Biochemist: The site on this YdhG-like domain-containing protein mixes aromatic and other nonpolar side chains with polar and charged ones. How does an antibody Fv cover such a surface while compensating for the water it displaces?

The target sequence is: MKEKITYSSIDEYIAACTPEVQDVLQTLRKVIQESAPDAKEKISYQMPTFELHGNLVHFAAFKKHIGFYPAPSGIEAFQEEVKEYHKSKGTLQFPLDKPLPYDLISRIVKYRVASNIEKAEAKSKKKS

The starting Fv is: VH: QITLKESGPTLVKPTQTLTLTCTFSGFSLSTFLMELSWIRQPPGKALEWLASIWYDDRKYNNPSLKSRLTVTKDTSKNQVVLTMTNMDPVDTATYYCARFGITYLGYLGLDIWGQGTLVTVSS VL: DIQMTQSPSSLSTSVGDRVTITCRASQDIVFFLAWYQQKPGKAPKLLIYAADYLQSGVASRFSGSGSGTDFTFTISSLQPEDVATYFCQQDFDYLMTFGQGTKLEIK

Here is the predicted structure of the unmutated complex.
Amino acid sequence: MKEKITYSSIDEYIAACTPEVQDVLQTLRKVIQESAPDAKEKISYQMPTFELHGNLVHFAAFKKHIGFYPAPSGIEAFQEEVKEYHKSKGTLQFPLDKPLPYDLISRIVKYRVASNIEKAEAKSKKKS
Amino acid sequence: QITLKESGPTLVKPTQTLTLTCTFSGFSLSTFLMELSWIRQPPGKALEWLASIWYDDRKYNNPSLKSRLTVTKDTSKNQVVLTMTNMDPVDTATYYCARFGITYLGYLGLDIWGQGTLVTVSS
Amino acid sequence: DIQMTQSPSSLSTSVGDRVTITCRASQDIVFFLAWYQQKPGKAPKLLIYAADYLQSGVASRFSGSGSGTDFTFTISSLQPEDVATYFCQQDFDYLMTFGQGTKLEIK
């Protein structure tokens, strides 16, 4: 019945949202871009995704919140600060009726950048 | 080494209450995002999730069995206990405990399972 | 709750063949899907998590793909030891659910 539209870019995804949500998503996108300037944009799992040596973070819009997926390590490293947003397994949920915590998001993204670089360097040393 | 082992009666009569204990070692259920779950499987049939208990003591029960299930934990004994009331022959199944954990390197499903215990409900 | 529908219910094929099993979720589960292998008399074994990540120690002939509501599990070249029942499971919700299973046999 309800088929999900396939998106090819973050621009397409955001354009399919309501105007109010579009503004929130463009601000979030910019914060991530500034926190991870070497990351590339893509769509994974039909969600806006940033990659840097693999998937970095994902986000998606829901009816009443933004879902943010910084991998479990990104949640664990900030667990006390994200406690109010950590309402499902691997997801931080940011209510749309409140300002998003962009300073916290920036710090989480920067942590994830460092983590991905470290893993990539360790992997290149293993060879074989 | 991480292990889980189910223990409890292997034969119960209809209407009785089943109590199963999962004893685990090699990890802490107080670790962030750690979850222990009970899953059953009737002979030759599909897996059915029963209940879960989380590191912060949140509990979730299968809605179709909700009033029959109680799950508790004792972190000092490394045990999780499942209680299931009003047993019936259709509840004959192998009962498993399994953990869902998040490692530093990624995401996991139910990565460690006990060997399971067959519980027969028969008059 | 989130219903998981696997297809096919059973499959019989030859050693070396490519095997494809599908799983459909009744609602969007993003990428929170796992695949398990269960051999007779044994507990299930996790093969694939987060839709397409291979669990440590699992052979590279196994793979997963998909997102949203439609997911696929593939064995690139069937081996005799792959005879088992395969289950998908969503872990998007705290109320986890399993597919009904796919029994895989060799002709």
């Amino acid at each position: 019945m309800k088929e999900k539209i396939t998106y090819s870019s973050i621009d397409e995804y955001i354009a399919a949202c309501t105007p109010e949500v579009q503004d929130v998503l463009q601000t979030l996108r910019k914060v991530i871009q500034e926190s991870a300037p070497d990351a590339k944009e893509k769509i994974s799992y039909q969600m806006p995704t940033f990659e840097l040596h693999g998937n970095l973070v994902h986000f998606a819009a829901f009816k009443k919140h933004i879902g943010f997926y910084p991998a479990p390590s990104g949640i664990e490293a900030f667990q006390e600060e994200v406690k109010e947003y950590h309402k499902s397994k691997g997801t931080l949920q940011f209510p749309l009726d409140k300002p998003l915590p962009y300073d916290l998001i920036s710090r989480i993204v920067k942590y994830r950048v460092a983590s991905n670089i470290e893993k990539a360097e360790a992997k290149s040393k293993k060879k074989s | 080494q991480i292990t889980l082992k189910e223990s409890g009666p292997t034969l119960v009569k209809p209407t009785q209450t089943l109590t199963l204990t999962c004893t685990f070692s090699g990890f802490s259920l107080s670790t962030f995002l750690m979850e222990l779950s009970w899953i059953r499987q009737p002979p030759g049939k599909a897996l059915e999730w029963l209940a879960s208990i989380w590191y912060d003591d949140r509990k979730y029960n299968n809605p179709s069995l909700k009033s029959r299930l109680t799950v508790t934990k004792d972190t000092s004994k490394n045990q999780v206990v499942l209680t299931m009331t009003n047993m019936d022959p259709v509840d004959t199944a192998t009962y498993y405990c399994a953990r869902f954990g998040i490692t530093y390197l990624g995401y996991l499903g139910l990565d460690i399972w006990g060997q399971g215990t067959l519980v027969t409900v028969s008059s | 709750d989130i219903q998981m529908t696997q297809s096919p219910s059973s499959l019989s094929t030859s050693v070396g063949d490519r095997v494809t099993i599908t799983c459909r979720a009744s609602q969007d589960i993003v990428f929170f899907l796992a695949w398990y292998q269960q051999k007779p008399g044994k507990a299930p074994k996790l093969l694939i998590y987060a839709a397409d990540y291979l669990q440590s120690g699992v052979a590279s002939r196994f793979s997963g793909s998909g997102s949203g509501t439609d997911f696929t599990f593939t064995i690139s070249s069937l081996q005799p030891e792959d005879v088992a029942t395969y289950f998908c499971q969503q872990d998007f919700d705290y109320l986890m659910t399993f597919g009904q299973g796919t029994k895989l046999e060799i002709k």

Structural biologist: Every structure and binding outcome here is computed, and none is measured. H: and L: mark the antibody's heavy and light chains, and target residues have no prefix. Numbering runs sequentially along each chain.

Biochemist: Is L:F31S deleterious to binding?

Structural biologist: Yes, it is predicted to be. In CDR-L1, L:F31 rests against Y45 and M47, and serine is probably too small and polar to replace that ring. The variant has no reliable modelled pose, so its contacts are unknown. The starting design remains the current lead.

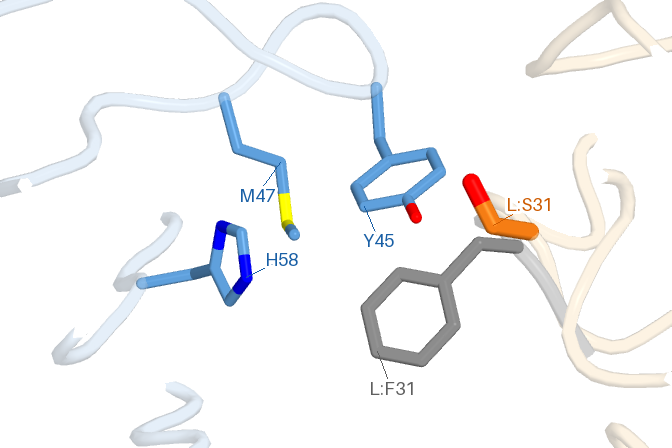
L:F31S laid onto the earlier pose near Y45, M47 and H58, with the old side chain gray, the new one orange and target residues blue. These views use one predicted model apiece and draw its polar contacts as dashes; the discussion ignores those that don't recur across predictions.

Biochemist: Which better describes L:Y53F, a stronger binder than the current lead or a weaker one?

Structural biologist: Neither; predicted binding is equivalent. This CDR-L2 tyrosine only grazes Y45 and N55. Phenylalanine settles against Y45 and L:V30 reaches F62, but Y45 loses its hydrogen bond with L:D52 and its packing with L:S67. These changes may cancel, and the edit is not kept.

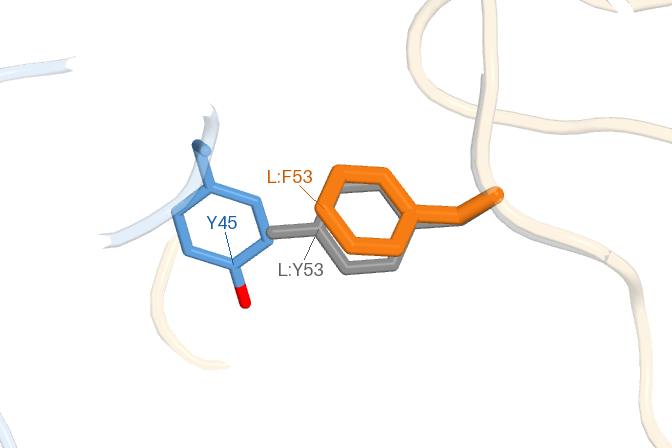
L:Y53F beside Y45, with the old binder laid onto the new pose.

Biochemist: Is the L:F31N variant a weaker or stronger partner?

Structural biologist: Weaker, the prediction suggests. This variant cannot be placed with confidence either. Like serine, asparagine lacks a broad nonpolar face for Y45 and M47, which may explain the loss. The current lead stands.

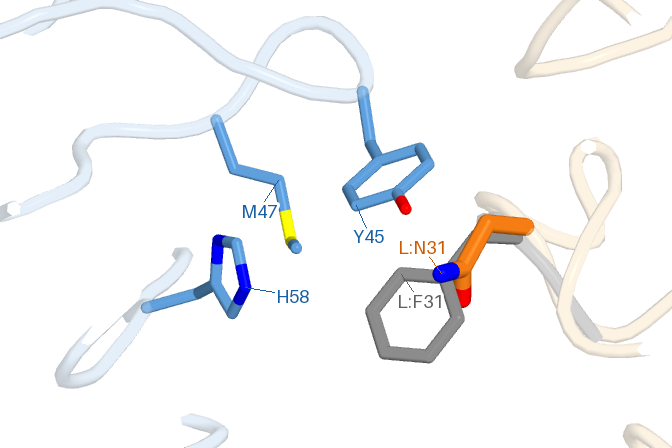
L:F31N laid onto the earlier pose near Y45, M47 and H58.

Biochemist: How does L:F31Y alter recognition of the target?

Structural biologist: Predicted recognition improves greatly, and this becomes the current lead. Tyrosine keeps a ring against Y45 and M47, while over in CDR-H3 the backbone of H:Y104 gains hydrogen bonds to the backbone and side chain of S73. The added hydroxyl has no evident partner, so the local contacts do not explain so large a gain.

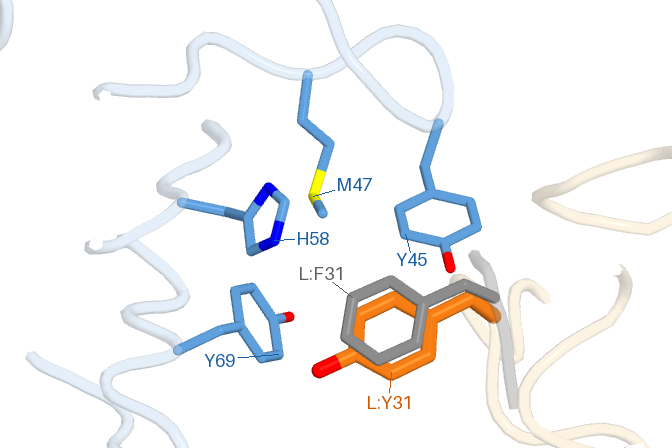
L:F31Y among Y45, M47, H58 and Y69.

Biochemist: So if I introduce H:Y104Q, does binding go down?

Structural biologist: No, it is predicted to go up, and the edit joins the current lead. Glutamine preserves the backbone hydrogen bonds and packing with S73. It gives up the tyrosine's contact with K119, which neighbouring H:L105 now touches. A slimmer side chain may let the loop settle better in this particular sequence.

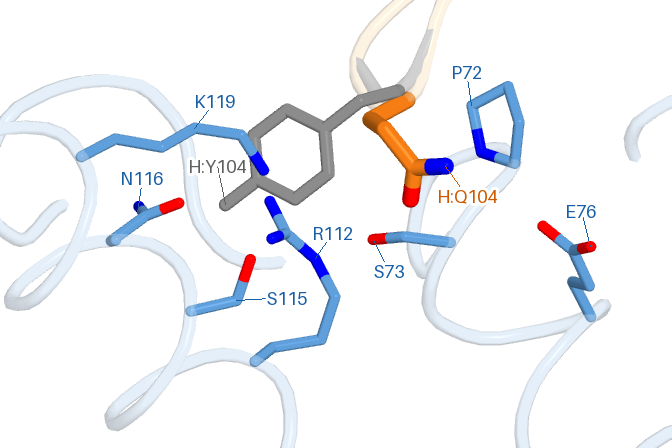
H:Y104Q with nearby S73, R112, S115 and K119.

Biochemist: Is the reversion L:Y31F worth synthesizing if my goal is tighter binding?

Structural biologist: No, it is expected to bind far worse, so tyrosine stays. Phenylalanine still lies against Y45 and M47 and even adds Y69. The contacts do not reveal why the hydroxyl matters here.

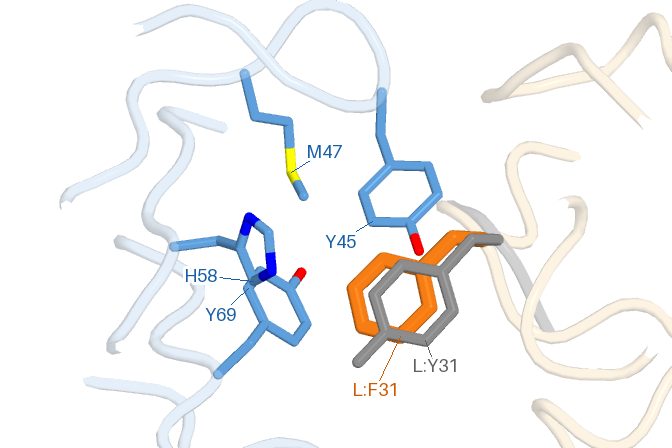
L:Y31F among Y45, M47, H58 and Y69.

Biochemist: Is H:F100W deleterious?

Structural biologist: Yes, severely so in the prediction, and it is dropped. Either ring at this CDR-H3 position meets K89. With tryptophan, however, H:I102 leaves P72 and H:Q104 loses its backbone hydrogen bonds to S73. The bulkier ring probably pushes the loop out of place.

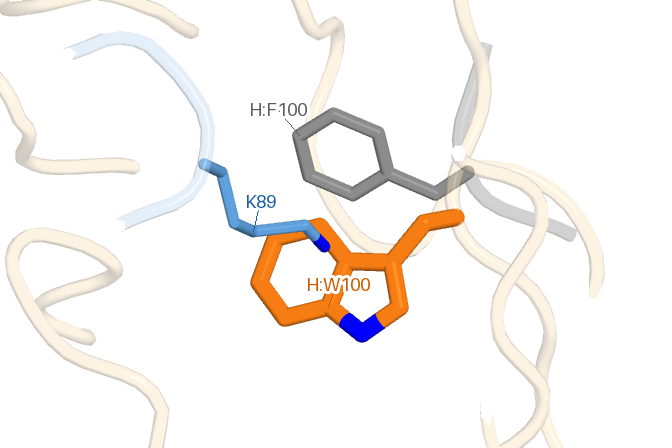
H:F100W beside K89.

Biochemist: Would you call L:D52Y a stronger binder than the current lead, or a weaker one?

Structural biologist: A weaker one, as modelled, so aspartate stays. In CDR-L2, L:D52 touches Y45 and hydrogen bonds to it. Tyrosine keeps the packing but bonds to N55 instead. Its bulk may fit poorly here, though the contacts alone do not settle that.

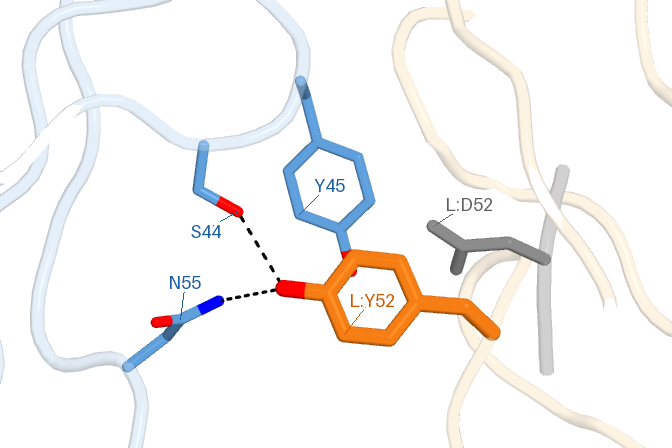
L:D52Y near S44, Y45 and N55.

Biochemist: Does H:L105D make a weaker or stronger partner?

Structural biologist: Stronger, by prediction, and it enters the current lead. Leucine merely leans on K119. Aspartate keeps that contact and forms salt bridges with R112 and K119, while H:Y107 picks up A71. A carboxylate plausibly suits this positively charged helical surface better than a hydrocarbon does.

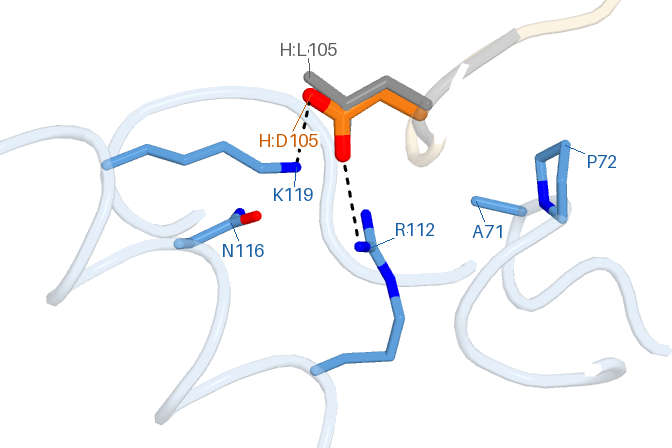
H:L105D with A71, P72, R112, N116 and K119.

Biochemist: With that aspartate in place, how does L:Y31F alter recognition?

Structural biologist: Predicted recognition is essentially unchanged, and tyrosine is retained. Phenylalanine again keeps Y45 and M47 and adds Y69. Only H:L105D separates this step from the earlier, costly reversion, so its salt bridges may make the complex less dependent on the hydroxyl.

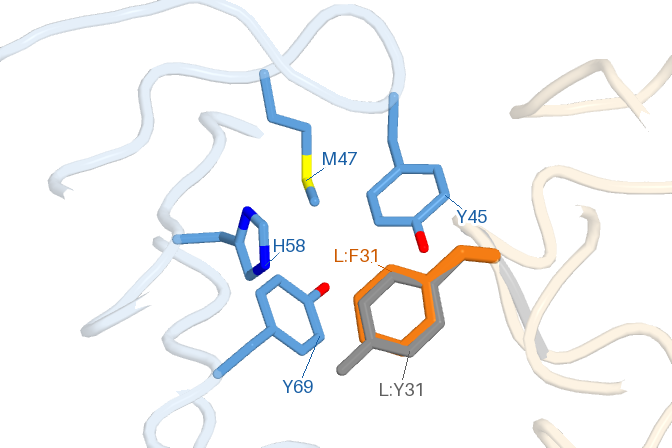
L:Y31F with Y45, M47, H58 and Y69 around it.

Biochemist: And if I now introduce H:Q104Y, does binding go down?

Structural biologist: No, computed binding holds steady. The backbone bonds to S73 persist, the ring lies against S115 and K119, and H:D105 loses its salt bridge to R112. The new packing may offset that loss. Glutamine stays, although its earlier advantage is no longer apparent.

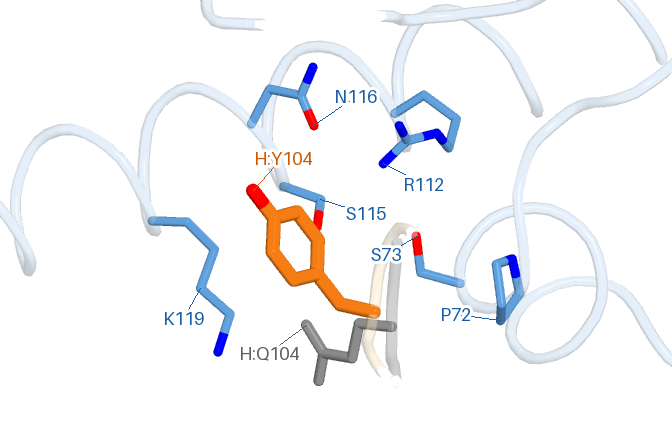
H:Q104Y near S73, R112, S115 and K119.

Biochemist: Is H:F32Y worth making for tighter binding?

Structural biologist: Probably not; predicted binding looks unchanged. Either ring in CDR-H1 covers the helical residues I75, E76 and Q79, and the hydroxyl finds no evident partner. H:Y107 slips off A71 at no clear cost. The current lead stands.

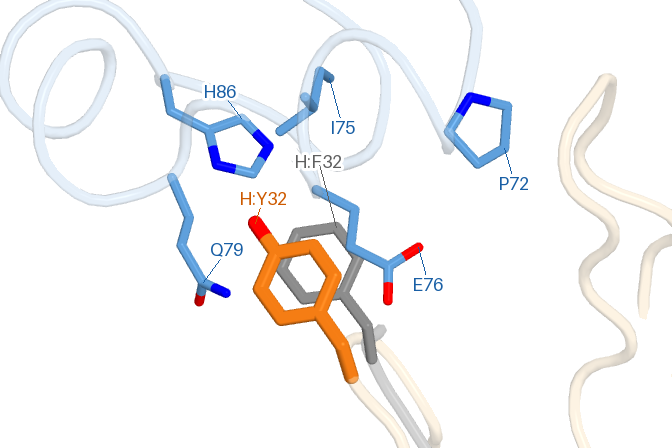
H:F32Y beside I75, E76 and Q79.

Biochemist: Is H:G106S deleterious to binding?

Structural biologist: No, it is modelled as neutral and is not carried forward. Glycine and serine alike only brush P72, so this CDR-H3 position seems to accept a small side chain without profiting from it.

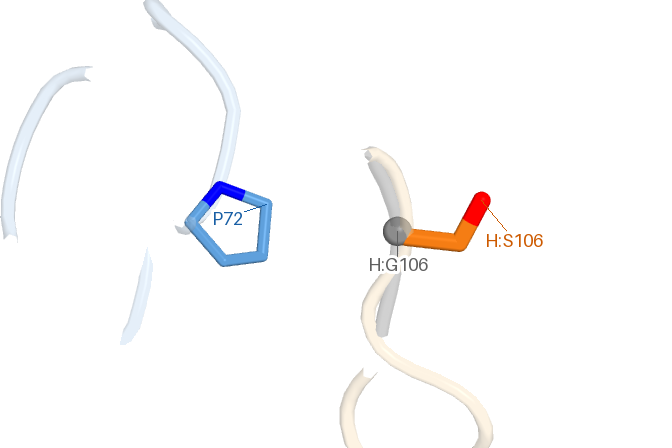
H:G106S beside P72.

Biochemist: Which describes L:D52I, stronger than the current lead or weaker?

Structural biologist: Neither; it is expected to bind equivalently, and aspartate remains. Isoleucine sits against Y45 without the hydrogen bond. That bond therefore looks dispensable, and the earlier penalty for tyrosine more likely reflects size or shape.

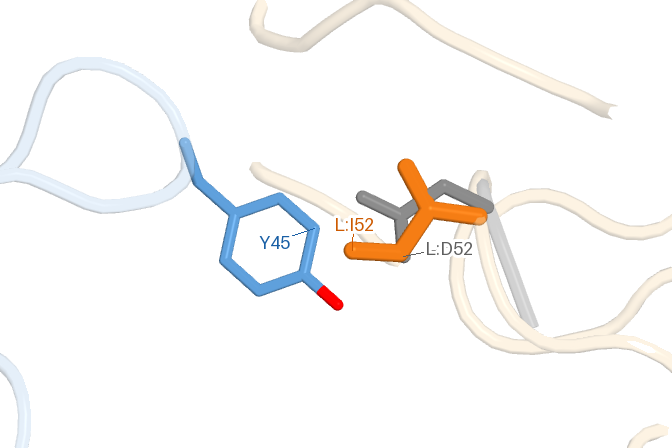
L:D52I beside Y45.

Biochemist: Is the H:T103S variant a weaker or stronger partner?

Structural biologist: Apparently neither, going by the prediction. Both residues make only glancing contact with P72 from CDR-H3, so threonine's methyl group probably contributes little. The edit is left out.

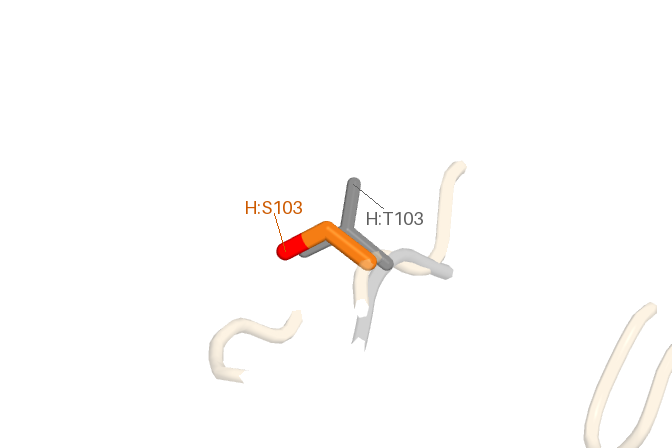
H:T103S, with no target residue close enough to be drawn.

Biochemist: How does H:Q104I alter recognition?

Structural biologist: Modelled recognition is about the same, so glutamine stays. Isoleucine loses the packing with S73, and H:D105 loses its bridge to R112, but the hydrogen bonds to S73 survive. They come from the binder's backbone, which may explain why such different side chains serve here.

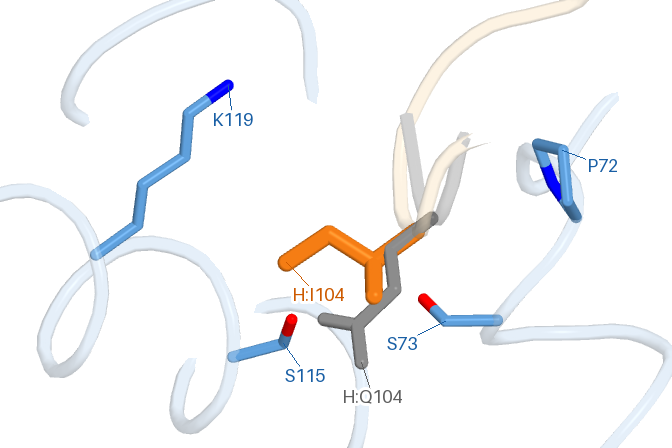
H:Q104I near P72, S73, S115 and K119.

Biochemist: Which design ranks best overall?

Structural biologist: The L:F31Y/H:Y104Q/H:L105D variant, which has a confidently modelled interface and is predicted to bind far better than the start.

Its sequence is: VH: QITLKESGPTLVKPTQTLTLTCTFSGFSLSTFLMELSWIRQPPGKALEWLASIWYDDRKYNNPSLKSRLTVTKDTSKNQVVLTMTNMDPVDTATYYCARFGITQDGYLGLDIWGQGTLVTVSS VL: DIQMTQSPSSLSTSVGDRVTITCRASQDIVYFLAWYQQKPGKAPKLLIYAADYLQSGVASRFSGSGSGTDFTFTISSLQPEDVATYFCQQDFDYLMTFGQGTKLEIK

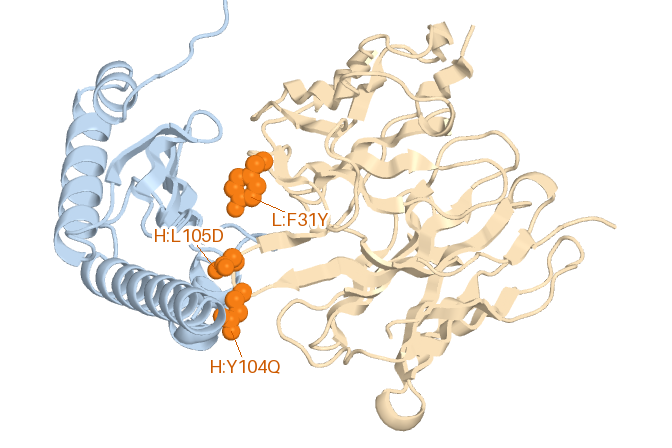
The whole final complex, with the target pale blue, the binder pale orange and the side chains of L:F31Y/H:Y104Q/H:L105D as orange spheres.

Biochemist: So what does this target want from a binder?

Structural biologist: The predictions favor an aromatic ring at L:31 against Y45 and M47, with tyrosine the safer choice across backgrounds. They also favor a CDR-H3 that presents the backbone of H:104 to S73 and an aspartate at H:105 to K119 and R112, though the R112 bridge appears expendable. With that aspartate present, glutamine, tyrosine and isoleucine all serve at H:104.

Around K89, the modelled interface combines a salt bridge from H:E35 with the rings of H:W54, H:F100 and H:Y107. Elsewhere, H:I102 covers P72, L:F32 meets Y69, and L:Y94 lies along K87 and S88. Of these, only H:F100 is probed by an edit, so the others rest on contacts alone. Phenylalanine or tyrosine suits H:32, aspartate or isoleucine suits L:52, and serine at H:103 or H:106 changes little.

The predictions disfavor small polar residues at L:31, tyrosine at L:52 and especially tryptophan at H:100, where a larger ring keeps its own contact while its loop loses others.